# Fitting a minibinder to a peptidase A2 domain

The site on this peptidase A2 domain-containing protein from Acidobacteriota poses a mixed chemical problem: a binder must cover aromatic and methionine side chains while accommodating two neighboring arginines. All effects on binding described here, like the structures behind them, are computed rather than measured.

Target sequence: MAHTFSFRIKHDYDTTKTGITIPVELTDGSNVVQIDAKLDTGASFCIFERAYGEMLGLNVEGGAQALVSTANSTFQAFGHWLTMTALGFQFDVMVYFAADENIRRSVLGRRGFIDQLRLCLIEHDGELYVSKYDDE

Starting 80-residue minibinder: MSKIYVAKFRAIVTDVDGKEKILIEKTVEDSDKKELEDEITYLGGPEISKFYKKNKDDEKYKNRNAYEVIIDSLEEKEIN

Predicted structure:
Amino acid sequence: MAHTFSFRIKHDYDTTKTGITIPVELTDGSNVVQIDAKLDTGASFCIFERAYGEMLGLNVEGGAQALVSTANSTFQAFGHWLTMTALGFQFDVMVYFAADENIRRSVLGRRGFIDQLRLCLIEHDGELYVSKYDDE
Amino acid sequence: MSKIYVAKFRAIVTDVDGKEKILIEKTVEDSDKKELEDEITYLGGPEISKFYKKNKDDEKYKNRNAYEVIIDSLEEKEIN
């Protein structure tokens, strides 16, 4: 028996680049930053480089402290409740900024991004299909 | 042989007089300790951040407590 799924959004990505890049906008309501983040099913959260938190004018350490993981590392980060826009979807979400300025990865992880969506990835064709979790 | 981790946690805020308010208190469980810790973070952290953002002009809540998400107990149980 085959399973069939429908999706509202198709995102084409460049398979010659490292990772699956998704353009993201973060805002605290006053300031805005644009980020090219990577889809990362091995990350627990949405995690951004410290510099983006600073560009938003945030006191990074003023956020909720957490130990966060990506596919290949674990490090200290600070969570901030922000608005994130990606792939035409808008999320009010906790995102994390790495404490160490030398962490040079920005990723969209399971909690706060992937868990709000239905995803279909066809790497051979560079295609990512997306719908909100509760979209029919 | 299987095991499960069970944790009880609180997310709290503290006013300028040191009085605590519990924003969320739950018992959660998972067979993977890291997933359990991540769930606690994701349940607790947002409540604290939302509270301070909503109450940023309230003089009672100008201080920030370093212990905002507290794990009261963490137990390992064997299940078969």
């Amino acid at each position: 028996m085959a399973h069939t799924f429908s999706f509202r959004i198709k995102h084409d990505y460049d398979t010659t680049k490292t990772g699956i890049t998704i353009p993201v906008e973060l805002t605290d309501g006053s300031n805005v930053v644009q980020i090219d983040a990577k889809l990362d099913t091995g990350a627990s959260f949405c995690i951004f480089e410290r510099a983006y938190g600073e560009m938003l004018g945030l006191n990074v350490e003023g956020g909720a402290q957490a130990l966060v993981s990506t596919a290949n590392s674990t490090f200290q980060a600070f969570g901030h409740w922000l608005t994130m826009t990606a792939l035409g979807f808008q999320f009010d979400v906790m995102v994390y900024f790495a404490a160490d300025e030398n962490i040079r990865r920005s990723v969209l992880g399971r909690r706060g991004f992937i868990d709000q969506l239905r995803l279909c990835l066809i790497e051979h064709d560079g295609e990512l299909y997306v719908s909100k979790y509760d979209d029919e | 042989m299987s095991k499960i981790y069970v944790a009880k946690f609180r997310a709290i805020v503290t006013d300028v007089d040191g009085k605590e308010k519990i924003l969320i208190e739950k018992t959660v469980e998972d067979s993977d300790k890291k997933e359990l810790e991540d769930e606690i973070t994701y349940l607790g952290g947002p409540e604290i951040s939302k509270f301070y953002k909503k109450n940023k002009d309230d003089e009672k809540y100008k201080n920030r407590n370093a212990y905002e998400v507290i794990i009261d107990s963490l137990e390992e149980k064997e299940i078969n």

The binder's first helix supplies most of the starting interface. Its E35 pairs with target R110 and R111, its D38, T41 and Y42 gather around target F45, and its P46 and K50 lie against target W81. Each mutant is made from, and compared with, the incumbent, the best design so far. Residues belong to the binder unless marked as the target's.

## 1. K34M

K34M is predicted to weaken binding. The lysine only grazes target S44 and S69, and the mutant cannot be placed reliably on the target. Methionine removes a positive charge, but such marginal contacts do not explain the loss.

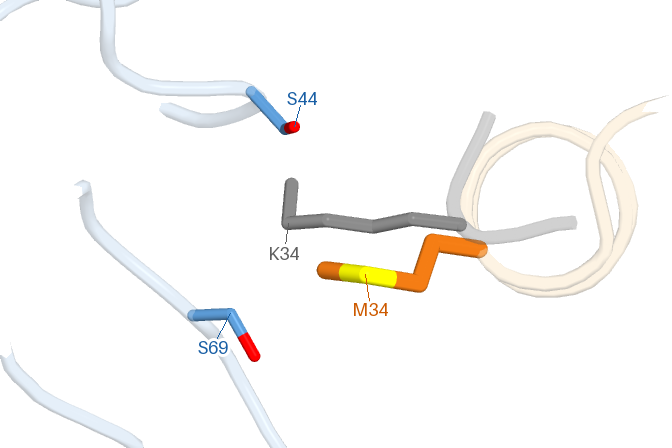
K34M near target S44 and S69, with the old side chain gray, the new one orange and target residues blue. In every panel, a dashed line is a polar contact in that particular model; the text follows the consensus of the predictions, so the two can differ.

## 2. T41M

T41M ranks worse than the incumbent. Threonine rests against target F45 and Y96, whereas the mutant has no dependable bound model. The longer methionine may not fit beside these two rings.

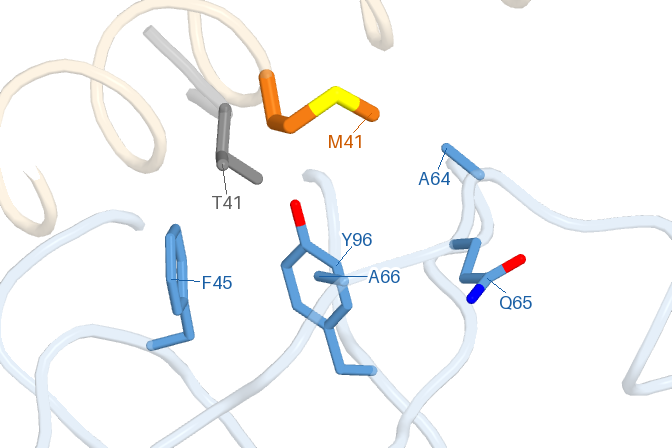
T41M with target F45, A64 and Y96.

## 3. D38K

D38K is computed to be unfavorable. Aspartate hydrogen-bonds to target S44 and packs against both that serine and target F45. The mutant's placement is uncertain, but lysine's long, positive side chain cannot accept a hydrogen bond and probably suits this spot less well.

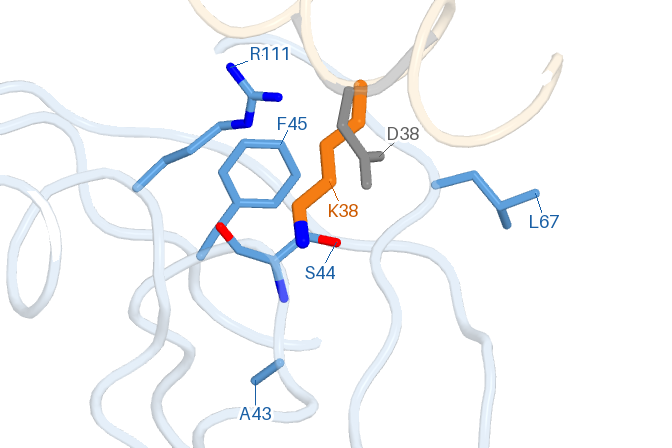
D38K overlaid on the earlier design's pose, with target S44, F45 and R111.

## 4. D38F, S49I and R64T

Together, D38F, S49I and R64T score below the incumbent. Beforehand, D38 hydrogen-bonds to target S44, the loop residue R64 bonds to the backbone of target G62, and S49 skims the surface around target W81 and M94. No convincing complex emerges for the mutant. Disrupted hydrogen bonding is plausible, although no single substitution can be blamed.

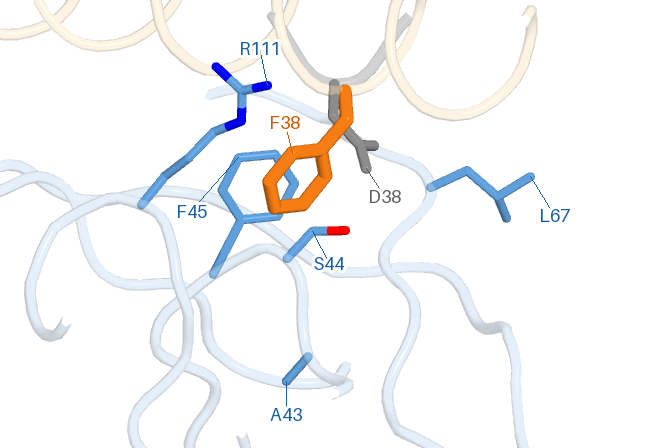
D38F overlaid on the earlier design's pose, with target S44, F45 and L67.

## 5. E37K

E37K is predicted to strengthen binding greatly and is carried forward. Neither glutamate nor lysine at this helix position keeps a steady contact with the target, so contacts do not account for the gain. One possibility is that lysine eases repulsion in an acidic stretch containing E35, D38 and E39, steadying the helix.

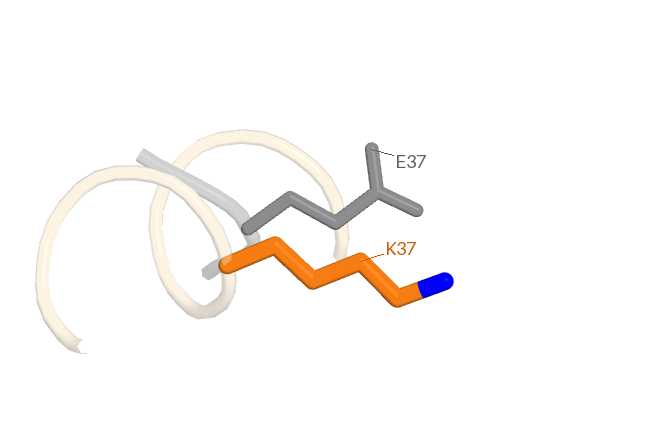
E37K, with no target residue close enough to be drawn.

## 6. E35W, Y42L and Y67L

The mutant combining E35W, Y42L and Y67L ranks far worse. In the incumbent, E35 forms salt bridges with target R110 and R111, and Y67, on the third strand, lies against target G63 and A64. Y42 nestles among target F45, M94, Y96 and R111 and hydrogen-bonds to that methionine's backbone. The mutant's binding mode is unresolved, and the cost of losing the charge cannot be separated from that of losing either tyrosine.

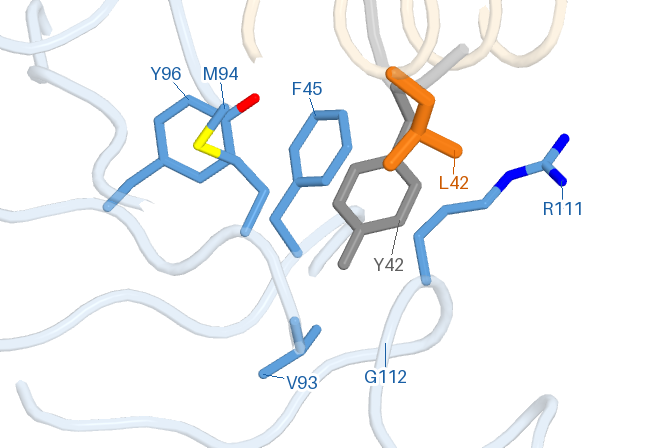
Y42L with target F45, M94, Y96 and R111.

## 7. E39L

E39L is predicted to impair binding severely. Glutamate forms a salt bridge with target R111, which leucine cannot reproduce, and the mutant finds no well-defined position. The charge pair may matter in this particular sequence background.

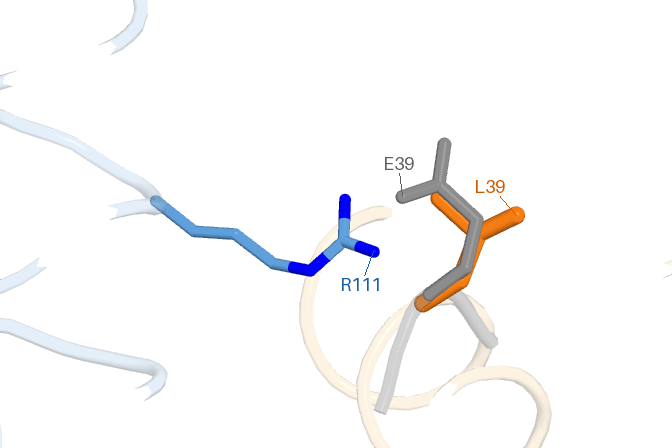
E39L beside target R111.

## 8. I22E, E39L and P46S

Combining I22E, E39L and P46S is predicted to improve binding greatly, and all three enter the incumbent. Position 22, on the second strand, has no lasting target contact before or after. L39 trades the salt bridge for packing against target R111. Where P46 touched target W81 and M94, serine touches only the tryptophan.

Elsewhere, S49 gains a hydrogen bond to the backbone of target G79 and packing with target M94, and D38 gains packing with target S44. E35 loses its salt bridge to target R111, and Y67 leaves target G63 and A64.

Because E39L alone is strongly unfavorable, one or both companions evidently offset or change its effect. Replacing proline may let the helix settle differently, but P46S is not tested alone.

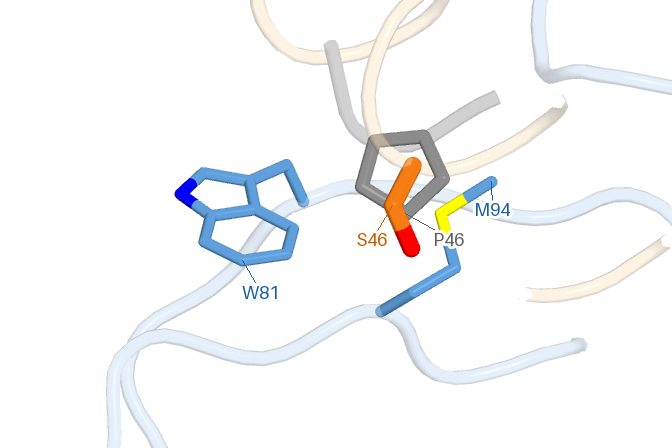
P46S with target W81 and M94.

## 9. G45D, S46F and Y67F

With G45D, S46F and Y67F, the design scores far below the incumbent. G45 hardly reaches target A64 and M94, while aspartate packs against both and hydrogen-bonds to target Y96. F46 stays on target W81, and F67 exchanges tyrosine's bond to the backbone of target Q65 for packing with target A64. Meanwhile, S49 and K53 lose their hydrogen bonds to the backbones of target G79 and W81, respectively. Added bulk may displace the helix, and partly burying aspartate may be costly.

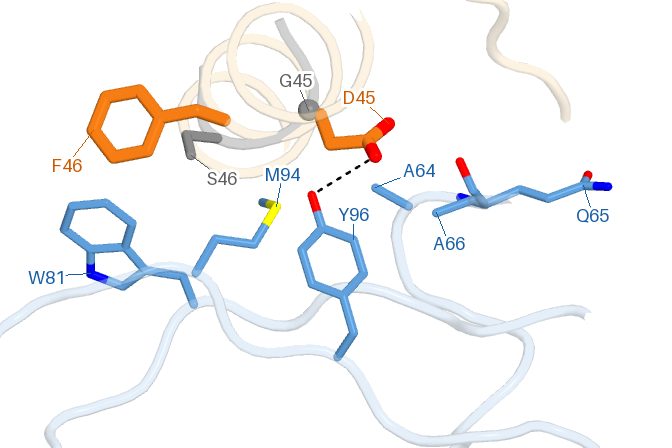
S46F and G45D with target A64, W81, M94 and Y96.

## 10. D38N

D38N is predicted to weaken binding. Asparagine preserves the hydrogen bond to target S44 and the packing with target S44 and F45, and E35 even gains a bond to that serine. The contacts therefore offer no explanation, though aspartate's negative charge may suit a site bearing two arginines.

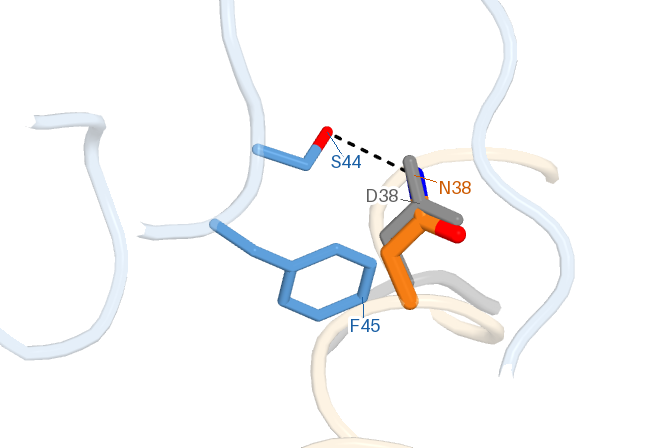
D38N with target S44 and F45.

## 11. K34N, D38F and L39M

K34N, D38F and L39M are jointly computed to be highly unfavorable. In the incumbent, K34 brushes target S44 and S69, D38 engages target S44 and F45, and L39 leans on target R111. The mutant's contacts cannot be assigned with confidence. The result fits a preference for aspartate at position 38 without isolating it.

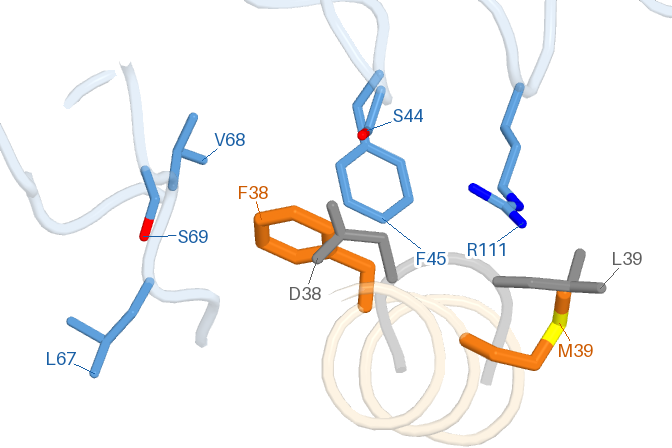
D38F and L39M with target S44, F45 and R111.

## 12. S49A

S49A ranks better and becomes the incumbent. Serine hydrogen-bonds to the backbone of target G79 and touches target M94. Alanine gives up that bond but packs against target H80, W81 and M94. A methyl group may suit this largely nonpolar patch better than a hydroxyl, which must shed water to bind.

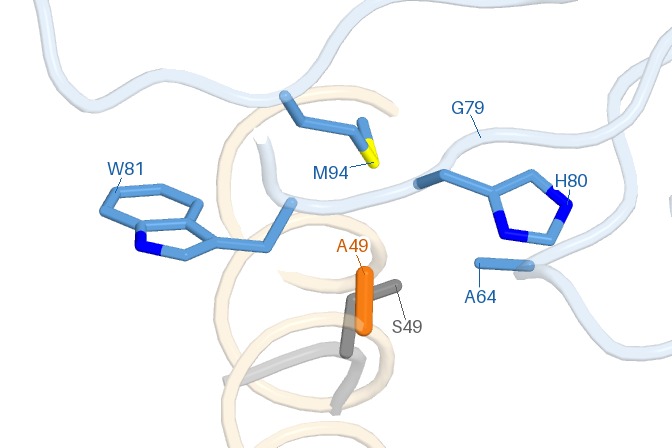
S49A with target G79, H80, W81 and M94.

## 13. E35I

E35I leaves predicted binding essentially unchanged and is not retained. Glutamate's salt bridge with target R110 gives way to glancing contact with target R110 and R111. That bridge apparently adds little net benefit here, perhaps because water competes for both charges.

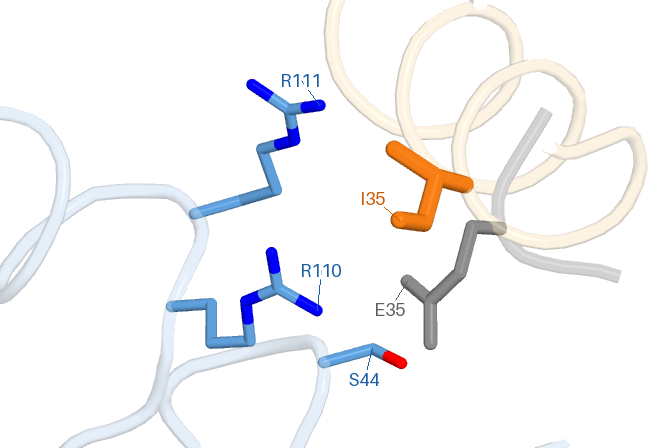
E35I with target S44, R110 and R111.

## 14. Y42V

Y42V scores far below the incumbent. Tyrosine packs against target F45, M94, R111 and G112 and hydrogen-bonds to the backbone of target M94. The mutant yields no trustworthy arrangement. Valine lacks both ring and hydroxyl and is probably too short to span these partners.

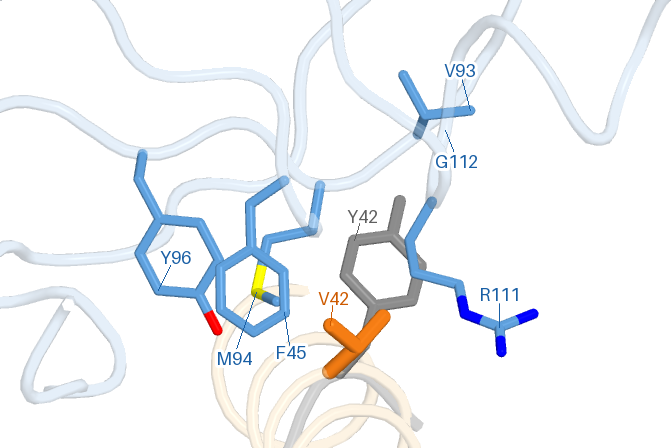
Y42V overlaid on the earlier design's pose, with target F45, M94, R111 and G112.

## 15. Y42I

Y42I is predicted to weaken binding sharply. It removes the same tyrosine from between target F45, M94, R111 and G112, again leaving the complex uncertain. An extra carbon relative to valine brings no rescue, suggesting that hydrophobicity alone is insufficient. Neither mutant distinguishes the ring's contribution from the hydroxyl's.

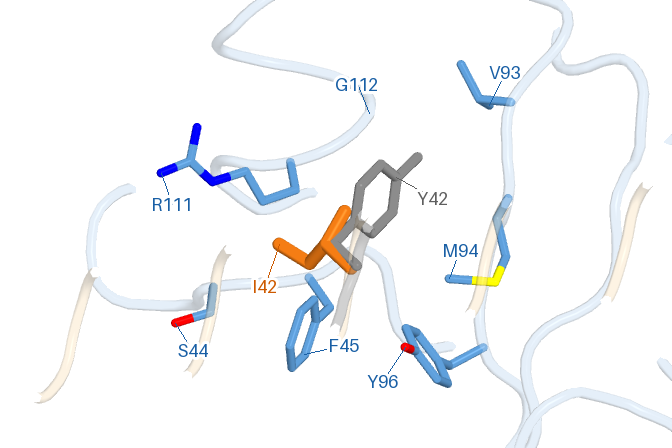
Y42I overlaid on the earlier design's pose, with target F45, M94, Y96 and R111.

## 16. L39Q, G45F and A49S

The combination of L39Q, G45F and A49S ranks far worse. Before substitution, L39 meets target R111, G45 lightly touches target A64 and M94, and A49 sits against target H80, W81 and M94. The new interface cannot be modelled reliably. A49S reverses a favorable substitution and phenylalanine may crowd the space beside glycine, but the individual effects are unknown.

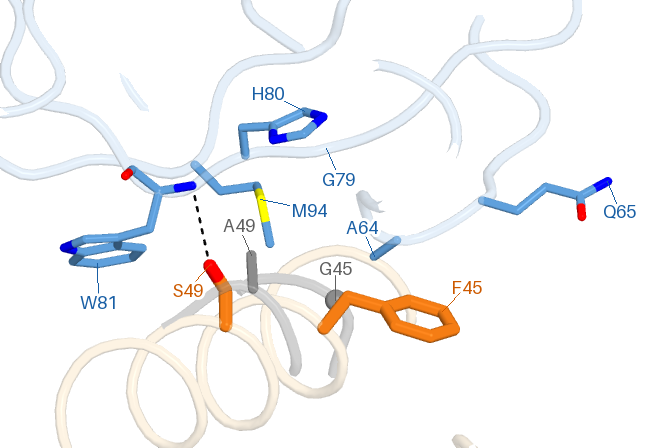
A49S and G45F with target A64, H80, W81 and M94.

## 17. S46F

S46F alone is computed to be strongly unfavorable. Phenylalanine keeps serine's contact with target W81 and adds target M94, while K54 also comes to rest on that tryptophan. The added contacts do not explain the loss, although a bulky ring may keep the helix from seating well.

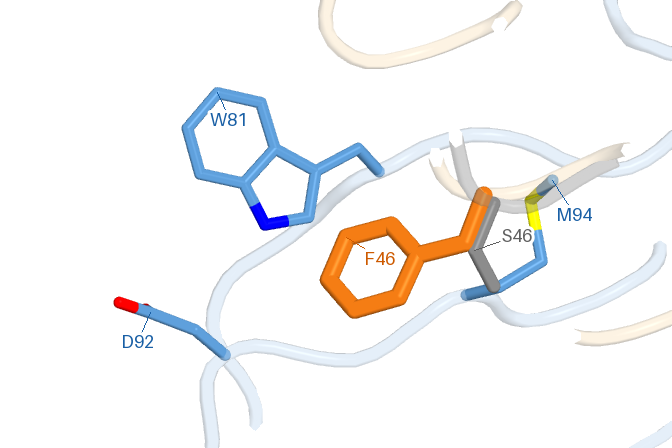
S46F with target W81, D92 and M94.

## What this target wants from a binder

The best design is mutant 12, which carries I22E, E37K, E39L, P46S and S49A. It ranks far better than the start, and its interface is confidently predicted.

Final sequence: MSKIYVAKFRAIVTDVDGKEKELIEKTVEDSDKKELKDLITYLGGSEIAKFYKKNKDDEKYKNRNAYEVIIDSLEEKEIN

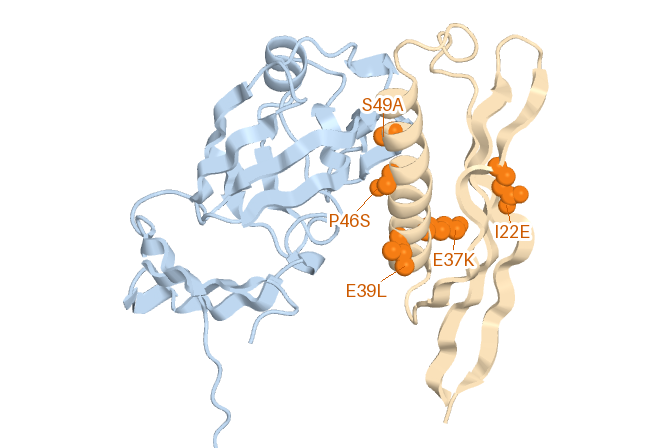
The whole final complex, with the target pale blue, the binder pale orange and side chains that differ from the start as orange spheres.

The predictions favor a helix anchored around target F45 by tyrosine at position 42, which bonds to the backbone of target M94, and aspartate at 38, which bonds to target S44. Compact threonine suits position 41. Near target W81 and M94 they favor small residues, namely G45, S46 and A49, though the evidence for glycine comes only from combined substitutions. K50 and K53 also cover target W81, while I48, R64 and Y67 meet target A64, G62 and Q65, respectively.

Lysine is favored over glutamate at 37 despite having no steady target contact. Leucine at 39 is supported only alongside I22E and P46S, and the salt bridge from 35 appears dispensable in the final design. The predictions argue against aliphatic replacements for Y42, loss of the aspartate at 38, methionine at 34 or 41, and phenylalanine at 46, even though that ring adds contacts.